# Nanobody mutants against a NifX family protein

The target was a putative Fe-Mo cluster-binding NifX family protein from Pectinatus.

Target sequence: MSYKIAAASSDGERVDRHFGHADLFYIAEVADDETYQLTGKRTLKSPCRHGIHDLQEMQKAVEVIADCRYVLCEAIGAGAATVLEQCRITPLETDELITKAIENIILYRKRFKKMQCAAPTT

Starting nanobody, numbered sequentially along the chain: EVQLVESGGGLVQPGGSLTLSCAASGSLSIFDTVAWYRQAPGKKRELVAGIVNYDTAKYMDSVKGRFTISRDNAKNSVYLQMNSLRAEDTAVYYCAAIYVRRFLEDYWGQGTLVTVSS

The predicted pose of the binder on its target:
């Protein structure tokens, strides 16, 4: 199945924003054949200069990327990470180029493509 | 800096069992994924078993039903229970831990040799 990656970025080249201060996410789609393309960007209307401080603002930020499997941020606080994981969005901290980070996620998932789920019966 | 040290390898007869242990020098709980790899002489290293995305355990086809991976975060240890061992299981076994949240950093042990032979 295809999946989406959100990148917290000011310039669309590097992951350079903390999740709590991000107002712009670039969206990539990864196809089943492991090709990807950047398909758009999404804005968050949260002009808070001190970042996301309460649950309502957190929920709005998560809703903007709710269809994404991963979110790339330069940094993320424990509270935000917990909310993201509850929504089945895996947070990843990095300051890399967005394209490099996407390629690393693709390689990571490729490791487990042929593996069997479930513990053995013994 | 976390170090991983494997132990429990050795010589065992076909059909026998071994338990491999992997001790972490720091907190194991920071790793979203722990895994065992193996490399037989002249072969590429292959993923044997992993606990990915928290508590999900996965196995390669040839060890499913015979091997069990587990982790004990309180003891900072990862285990591989290997039952019904076969000659083709002979390899150096490596413990690996992957810090996905801090972006896919791989930590590796030095390996422990398992020989399955009559």
């Amino acid at each position: 199945m295809s999946y989406k990656i959100a990148a917290a970025s000011s310039d669309g080249e590097r992951v350079d924003r903390h999740f709590g201060h991000a107002d712009l996410f670039y969206i990539a789609e990864v196809a089943d054949d492991e090709t990807y393309q950047l398909t758009g960007k999404r804005t968050l209307k949260s002009p808070c200069r001190h970042g996301i401080h309460d649950l309502q603002e957190m929920q709005k930020a998560v809703e903007v990327i709710a269809d994404c499997r991963y979110v790339l941020c330069e940094a993320i606080g424990a509270g935000a990470a917990t909310v993201l994981e509850q929504c089945r969005i895996t947070p990843l901290e990095t300051d890399e180029l967005i394209t490099k980070a996407i390629e690393n996620i693709i390689l990571y998932r490729k490791r487990f493509k042929k593996m069997q789920c479930a513990a053995p019966t013994t | 800096e976390v170090q991983l040290v494997e132990s429990g390898g050795g010589l065992v007869q076909p059909g026998g069992s071994l338990t491999l242990s992997c001790a972490a020098s720091g907190s194991l709980s920071i790793f979203d994924t722990v895994a065992w790899y193996r490399q037989a002489p002249g072969k590429k290293r292959e993923l044997v078993a992993g606990i990915v995305n928290y508590d999900t355990a996965k196995y390669m086809d040839s060890v499913k039903g015979r091997f069990t991976i587990s982790r004990d975060n309180a003891k900072n240890s990862v285990y591989l229970q290997m039952n019904s061992l076969r000659a083709e299981d002979t390899a150096v076994y490596y413990c690996a831990a992957i810090y996905v949240r801090r972006f896919l950093e791989d930590y590796w042990g030095q390996g422990t040799l398992v020989t399955v032979s009559s």

All structures and binding outcomes described here were predicted computationally, and none was measured.

## CDR3 position 104 and the CDR2 edge

The first mutant changed the binder's leucine 104 to phenylalanine, in CDR3, and predicted affinity increased greatly. Leucine had rested against target Asn104 and Tyr108. The ring kept Tyr108 and reached target Leu92 and Ile105, probably filling the hydrophobic space between strand and helix more fully. This mutant became the current lead.

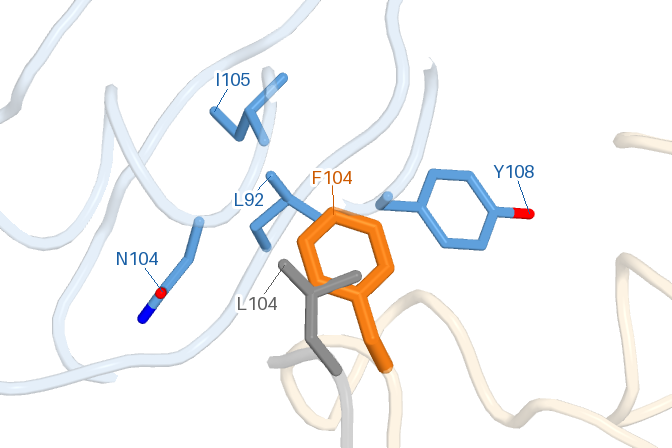
Leucine 104 to phenylalanine, with the old side chain gray, the new one orange, and target Leu92, Asn104, Ile105 and Tyr108 blue. Dashes in these pictures mark polar contacts in a single prediction; a bond that most other predictions lack is treated as absent in the text.

Combining tyrosine 59 to leucine, in CDR2, with phenylalanine 104 to aspartate made the modelled interaction much weaker. Leu59 preserved the backbone hydrogen bond with target Gln116 and the contact with Ala118, whereas Asp104 retained only target Tyr108. A charge in that hydrophobic patch was the likelier cause, though the mutations were not tested separately.

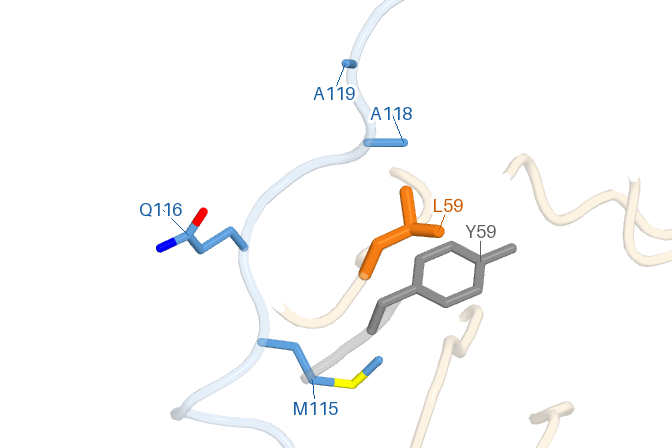
Tyrosine 59 to leucine, beside target Met115, Gln116 and Ala118.

With threonine 56 to asparagine, also in CDR2, predicted affinity was essentially unchanged, and the current lead stayed. Threonine had only grazed target Cys117 and asparagine found no lasting partner, so little seemed to be at stake.

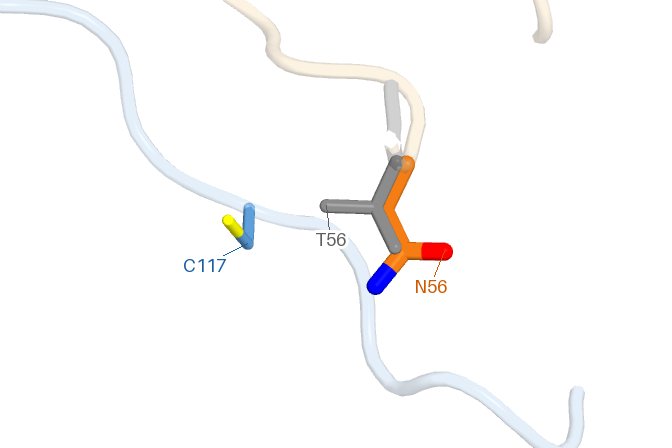
Threonine 56 to asparagine, near target Cys117.

Changing phenylalanine 104 to threonine strengthened the modelled interaction. Threonine gave up the ring's packing and merely brushed target Arg111. Meanwhile, binder Asp32 left the like-charged target Glu85 and gained hydrogen bonds to target Tyr70 and Thr90, which may have outweighed the loss. Thr104 was carried forward in the current lead.

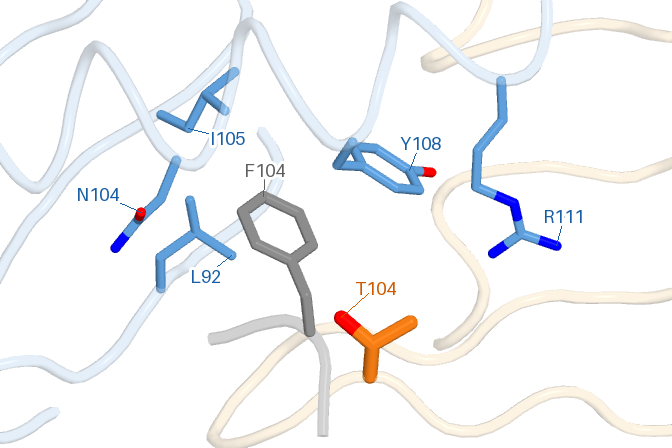
Phenylalanine 104 to threonine, with target Leu92, Ile105, Tyr108 and Arg111.

## Along the target helix

Predicted affinity decreased sharply on changing aspartate 106 to glutamate in CDR3. Both acids formed a salt bridge with target Arg111, but binder Asp32 lost its hydrogen bond to target Tyr70 and its packing against Tyr70 and Thr90. Accommodating the extra methylene may have shifted the binder.

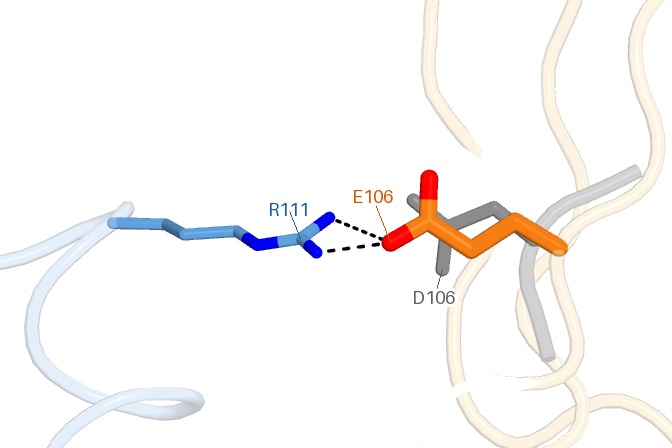
Aspartate 106 to glutamate at target Arg111, with the old binder laid onto the new pose.

In CDR1, threonine 33 to methionine weakened the modelled interaction. Methionine still lay against target Phe112 but lacked the hydroxyl that had bonded to Tyr108. New target contacts from binder Asn53 and Tyr54 apparently did not compensate.

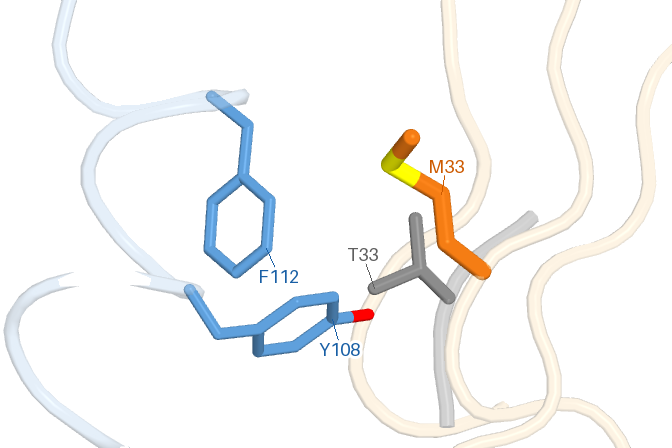
Threonine 33 to methionine, beside target Tyr108 and Phe112.

The CDR3 mutation phenylalanine 103 to leucine lowered predicted affinity considerably. In the current lead, Phe103 had no persistent target contact, while leucine reached target Leu92, Asn104 and Tyr108. That gain came with the loss of binder Asp32's contacts at target Tyr70 and its packing against Thr90, perhaps a poor exchange in this background.

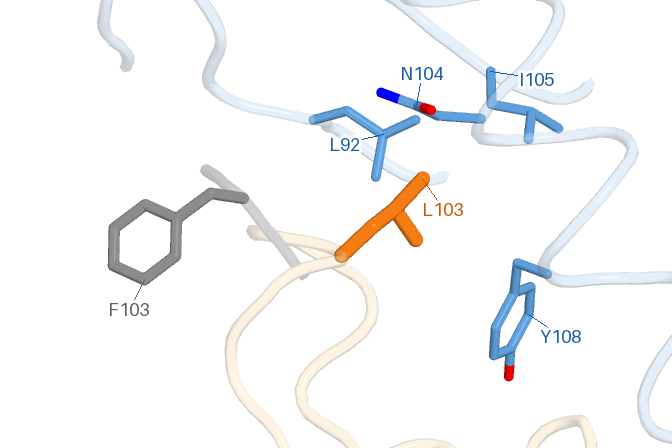
Phenylalanine 103 to leucine near target Leu92, Asn104 and Tyr108, with the old binder laid onto the new pose.

## The target strand and its surroundings

The modelled interaction became much weaker with aspartate 55 to glycine. This CDR2 carboxylate had formed salt bridges with target Arg69 and Arg109, and glycine held no stable contact. Binder Asp32 paired with Arg69 instead, but that seemed a poor substitute.

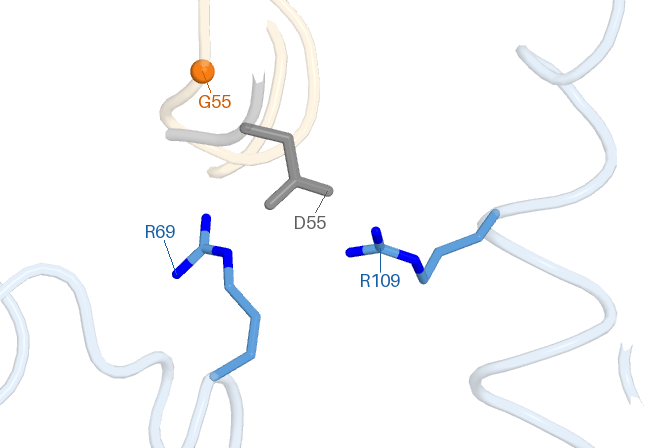
Aspartate 55 to glycine, with target Arg69 and Arg109.

Mutating arginine 101 to isoleucine in CDR3 caused a large decrease in predicted affinity. Arginine had formed a salt bridge with target Glu85, lain along Pro91 and Glu93, and paired its backbone with that of Glu93. Isoleucine offered neither the charge nor the reach, but the mutant could not be placed reliably, so its contacts remained unknown.

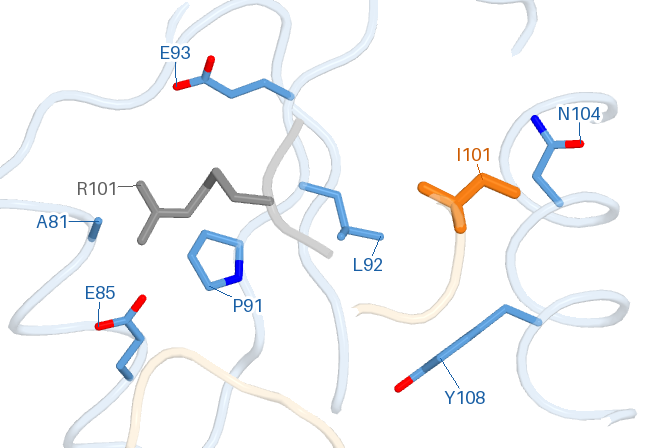
Arginine 101 to isoleucine near target Glu85, Pro91 and Glu93, with the mutant laid onto the earlier design's pose.

Together, phenylalanine 103 to leucine and aspartate 106 to glutamate left the modelled interaction far weaker. Leu103 gained packing against target Leu92, Ile105 and Tyr108, and Glu106 kept the bridge to target Arg111. As with each single mutation, however, binder Asp32 lost contacts with target Tyr70 and Thr90.

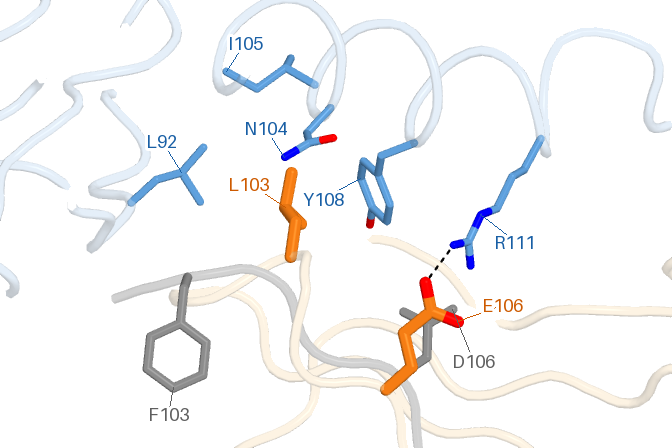
Phenylalanine 103 to leucine and aspartate 106 to glutamate near target Leu92, Tyr108 and Arg111, with the old binder laid onto the new pose.

Predicted affinity fell steeply with isoleucine 98 to leucine in CDR3. Both isomers touched target Tyr108 and Phe112, so the local contacts did not explain the result. Moving the branch point may have altered how the binder sat, since its Asp32 lost contacts with target Tyr70 and Tyr108.

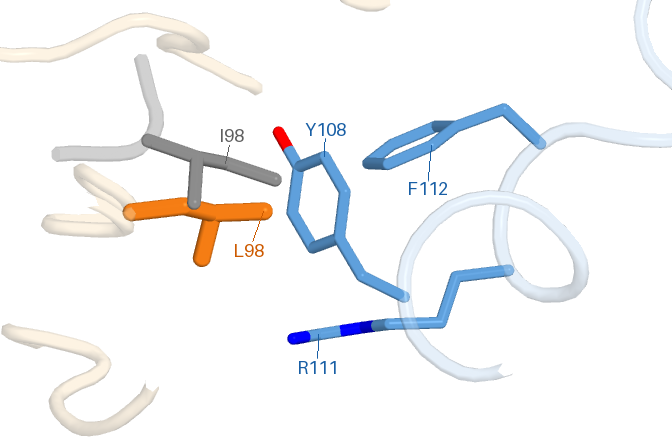
Isoleucine 98 to leucine, beside target Tyr108, Arg111 and Phe112.

Changing arginine 101 to glycine greatly weakened the modelled interaction. The bridge to target Glu85, the packing and the backbone pairing gave way to a glancing contact with target Glu93, against which binder Arg102 also stopped packing. Greater loop flexibility may have added to the cost.

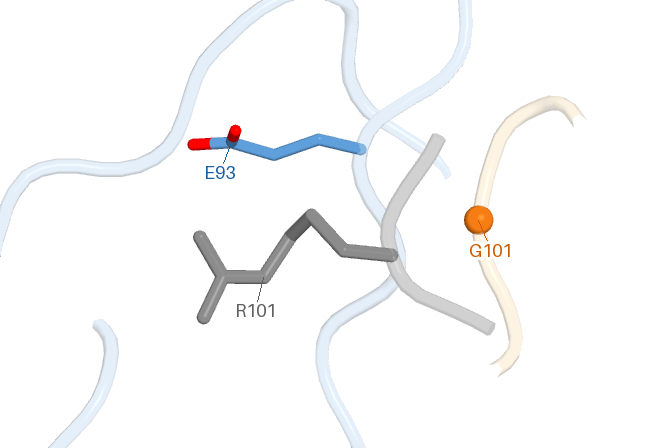
Arginine 101 to glycine at target Glu93, with the old binder laid onto the new pose.

For aspartate 32 to glycine in CDR1, predicted affinity decreased markedly. Aspartate had nestled against target Tyr70, Thr90 and Tyr108 and hydrogen-bonded to them, and glycine kept none of this. Binder Asn53 picked up bonds to the tyrosines, yet the result suggested that the current lead relied on the Asp32 network.

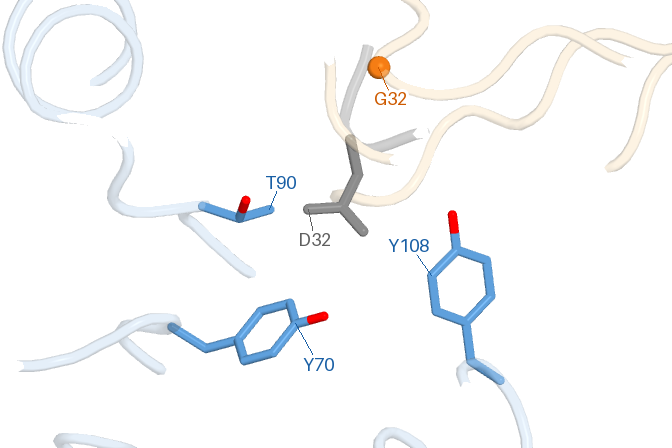
Aspartate 32 to glycine, with target Tyr70, Thr90 and Tyr108.

Pairing arginine 101 to histidine with arginine 102 to lysine gave a much weaker modelled interaction. His101 hydrogen-bonded to target Glu93 but lost the backbone pairing and the Glu85 bridge. Lys102 only skimmed target Glu93, where arginine had formed a salt bridge. Either mutation could have been responsible.

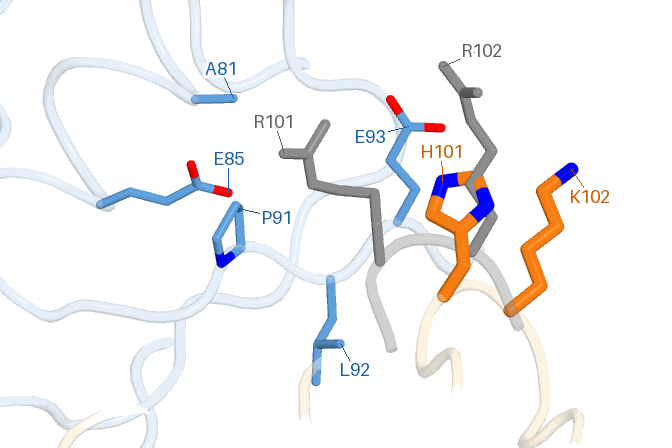
Arginine 101 to histidine and arginine 102 to lysine, near target Glu85, Pro91 and Glu93.

## Between strand and helix

When phenylalanine 103 to leucine was combined with threonine 104 to phenylalanine, predicted affinity increased, and this mutant became the current lead. Where the old residues had hardly engaged, Leu103 packed against target Leu92, Thr94, Ala101 and Asn104, and Phe104 against target Leu92, Asn104, Ile105 and Tyr108. Binder Asp32 gave up its bonds to target Tyr70 and Thr90 and returned near Glu85.

Either mutation alone was unfavorable: Leu103 had already been tried beside Thr104, and Phe104 alone simply restored an earlier lead. The two side chains probably fitted this surface as a unit.

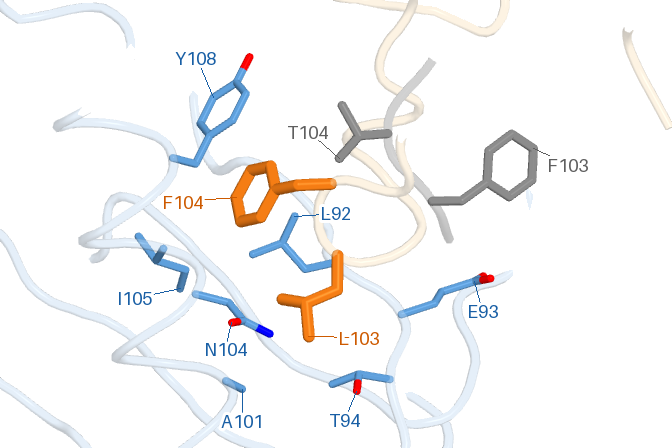
Phenylalanine 103 to leucine and threonine 104 to phenylalanine, with target Leu92, Thr94, Ala101, Asn104, Ile105 and Tyr108.

Asparagine 53 to tryptophan in CDR2, together with isoleucine 98 to lysine, weakened the modelled interaction severely. Asn53 had hydrogen-bonded to target Tyr108, and Ile98 had packed against target Tyr108 and Phe112. No dependable binding geometry emerged, so added bulk and a charge against the aromatic rings were only possible explanations.

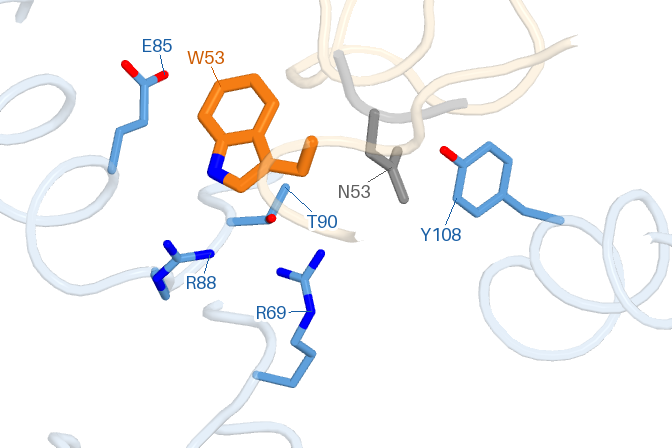
Asparagine 53 to tryptophan, near target Arg69, Thr90 and Tyr108.

A large drop in predicted affinity followed valine 100 to leucine in CDR3. Valine had lightly touched target Thr90, Leu92 and Tyr108. Leucine settled against Tyr108, and binder Asn53 lost its hydrogen bond to that residue, suggesting little room for a longer side chain.

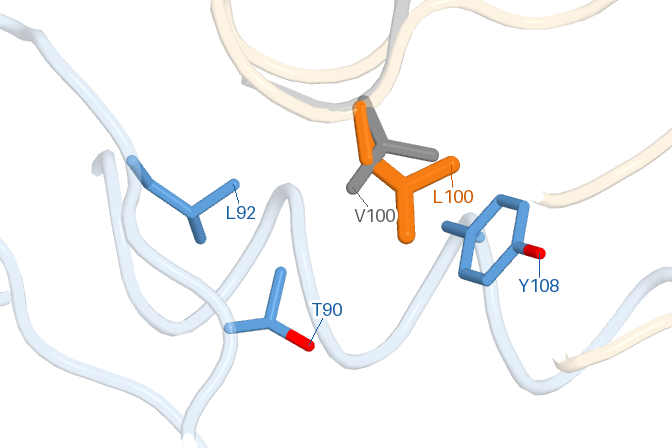
Valine 100 to leucine, with target Thr90, Leu92 and Tyr108.

With phenylalanine 104 to tyrosine, the modelled interaction was far weaker. The ring still met target Leu92, Ile105 and Tyr108 but no longer Asn104, and binder Asn53 lost its bond to target Tyr108. The added hydroxyl was perhaps hard to accommodate at the far end of a ring packed among nonpolar groups.

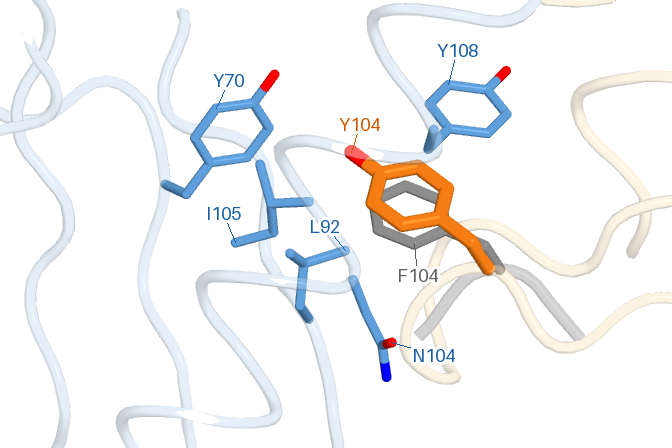
Phenylalanine 104 to tyrosine, among target Tyr70, Leu92, Ile105 and Tyr108.

Changing arginine 101 to serine decreased predicted affinity substantially. The backbone hydrogen bond with target Glu93 survived, but packing against Pro91 and Glu93 disappeared. Because the current lead had no salt bridge here, arginine's long side chain appeared to matter in its own right.

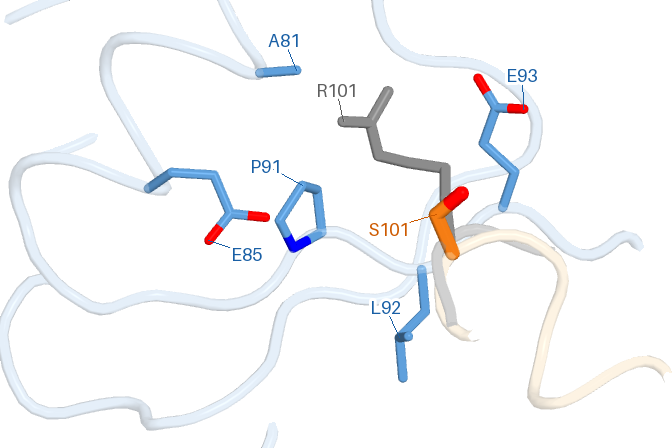
Arginine 101 to serine, beside target Glu85, Pro91 and Glu93.

## What this target wants from a binder

The best design overall carried Leu103 and Phe104, a swap of the two starting residues, and its predicted affinity was far higher than at the start. Its interface was modelled with confidence.

Final sequence: EVQLVESGGGLVQPGGSLTLSCAASGSLSIFDTVAWYRQAPGKKRELVAGIVNYDTAKYMDSVKGRFTISRDNAKNSVYLQMNSLRAEDTAVYYCAAIYVRRLFEDYWGQGTLVTVSS

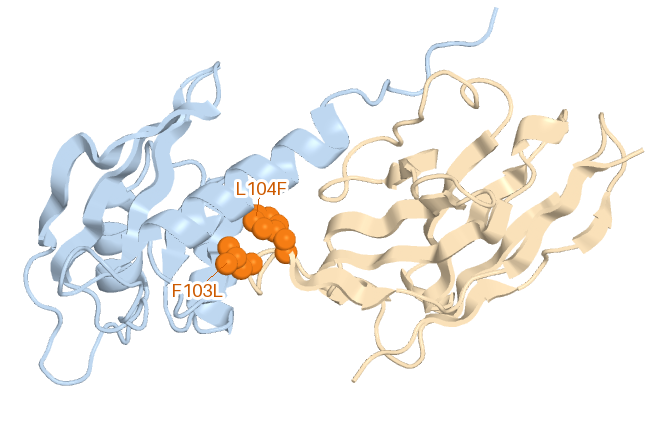
The whole final complex, with the target pale blue, the binder pale orange and side chains that differ from the start as orange spheres.

The predictions favored a closely fitted hydrophobic CDR3, with Leu103 and Phe104 together covering the surface around target Leu92, Ile105 and Tyr108. They also preferred the binder's long Arg101 along target Pro91 and Glu93, beta-branched Ile98 and Val100 near target Tyr108, short acidic Asp106 at target Arg111, and Thr33's hydroxyl at target Tyr108. CDR2 added backbone bonds to target Gln116 and Ala118, although their contribution was never isolated. With threonine at binder position 104, the modelled interface seemed to lean on polar contacts from binder Asp32 and Asp55.

The predictions disfavored replacing binder Arg101, trimming those two aspartates to glycine, and adding a hydroxyl to Phe104. Even conservative mutations that kept their own partners could lower predicted affinity greatly, and the preferred side chain at binder position 103 depended on its neighbor at 104.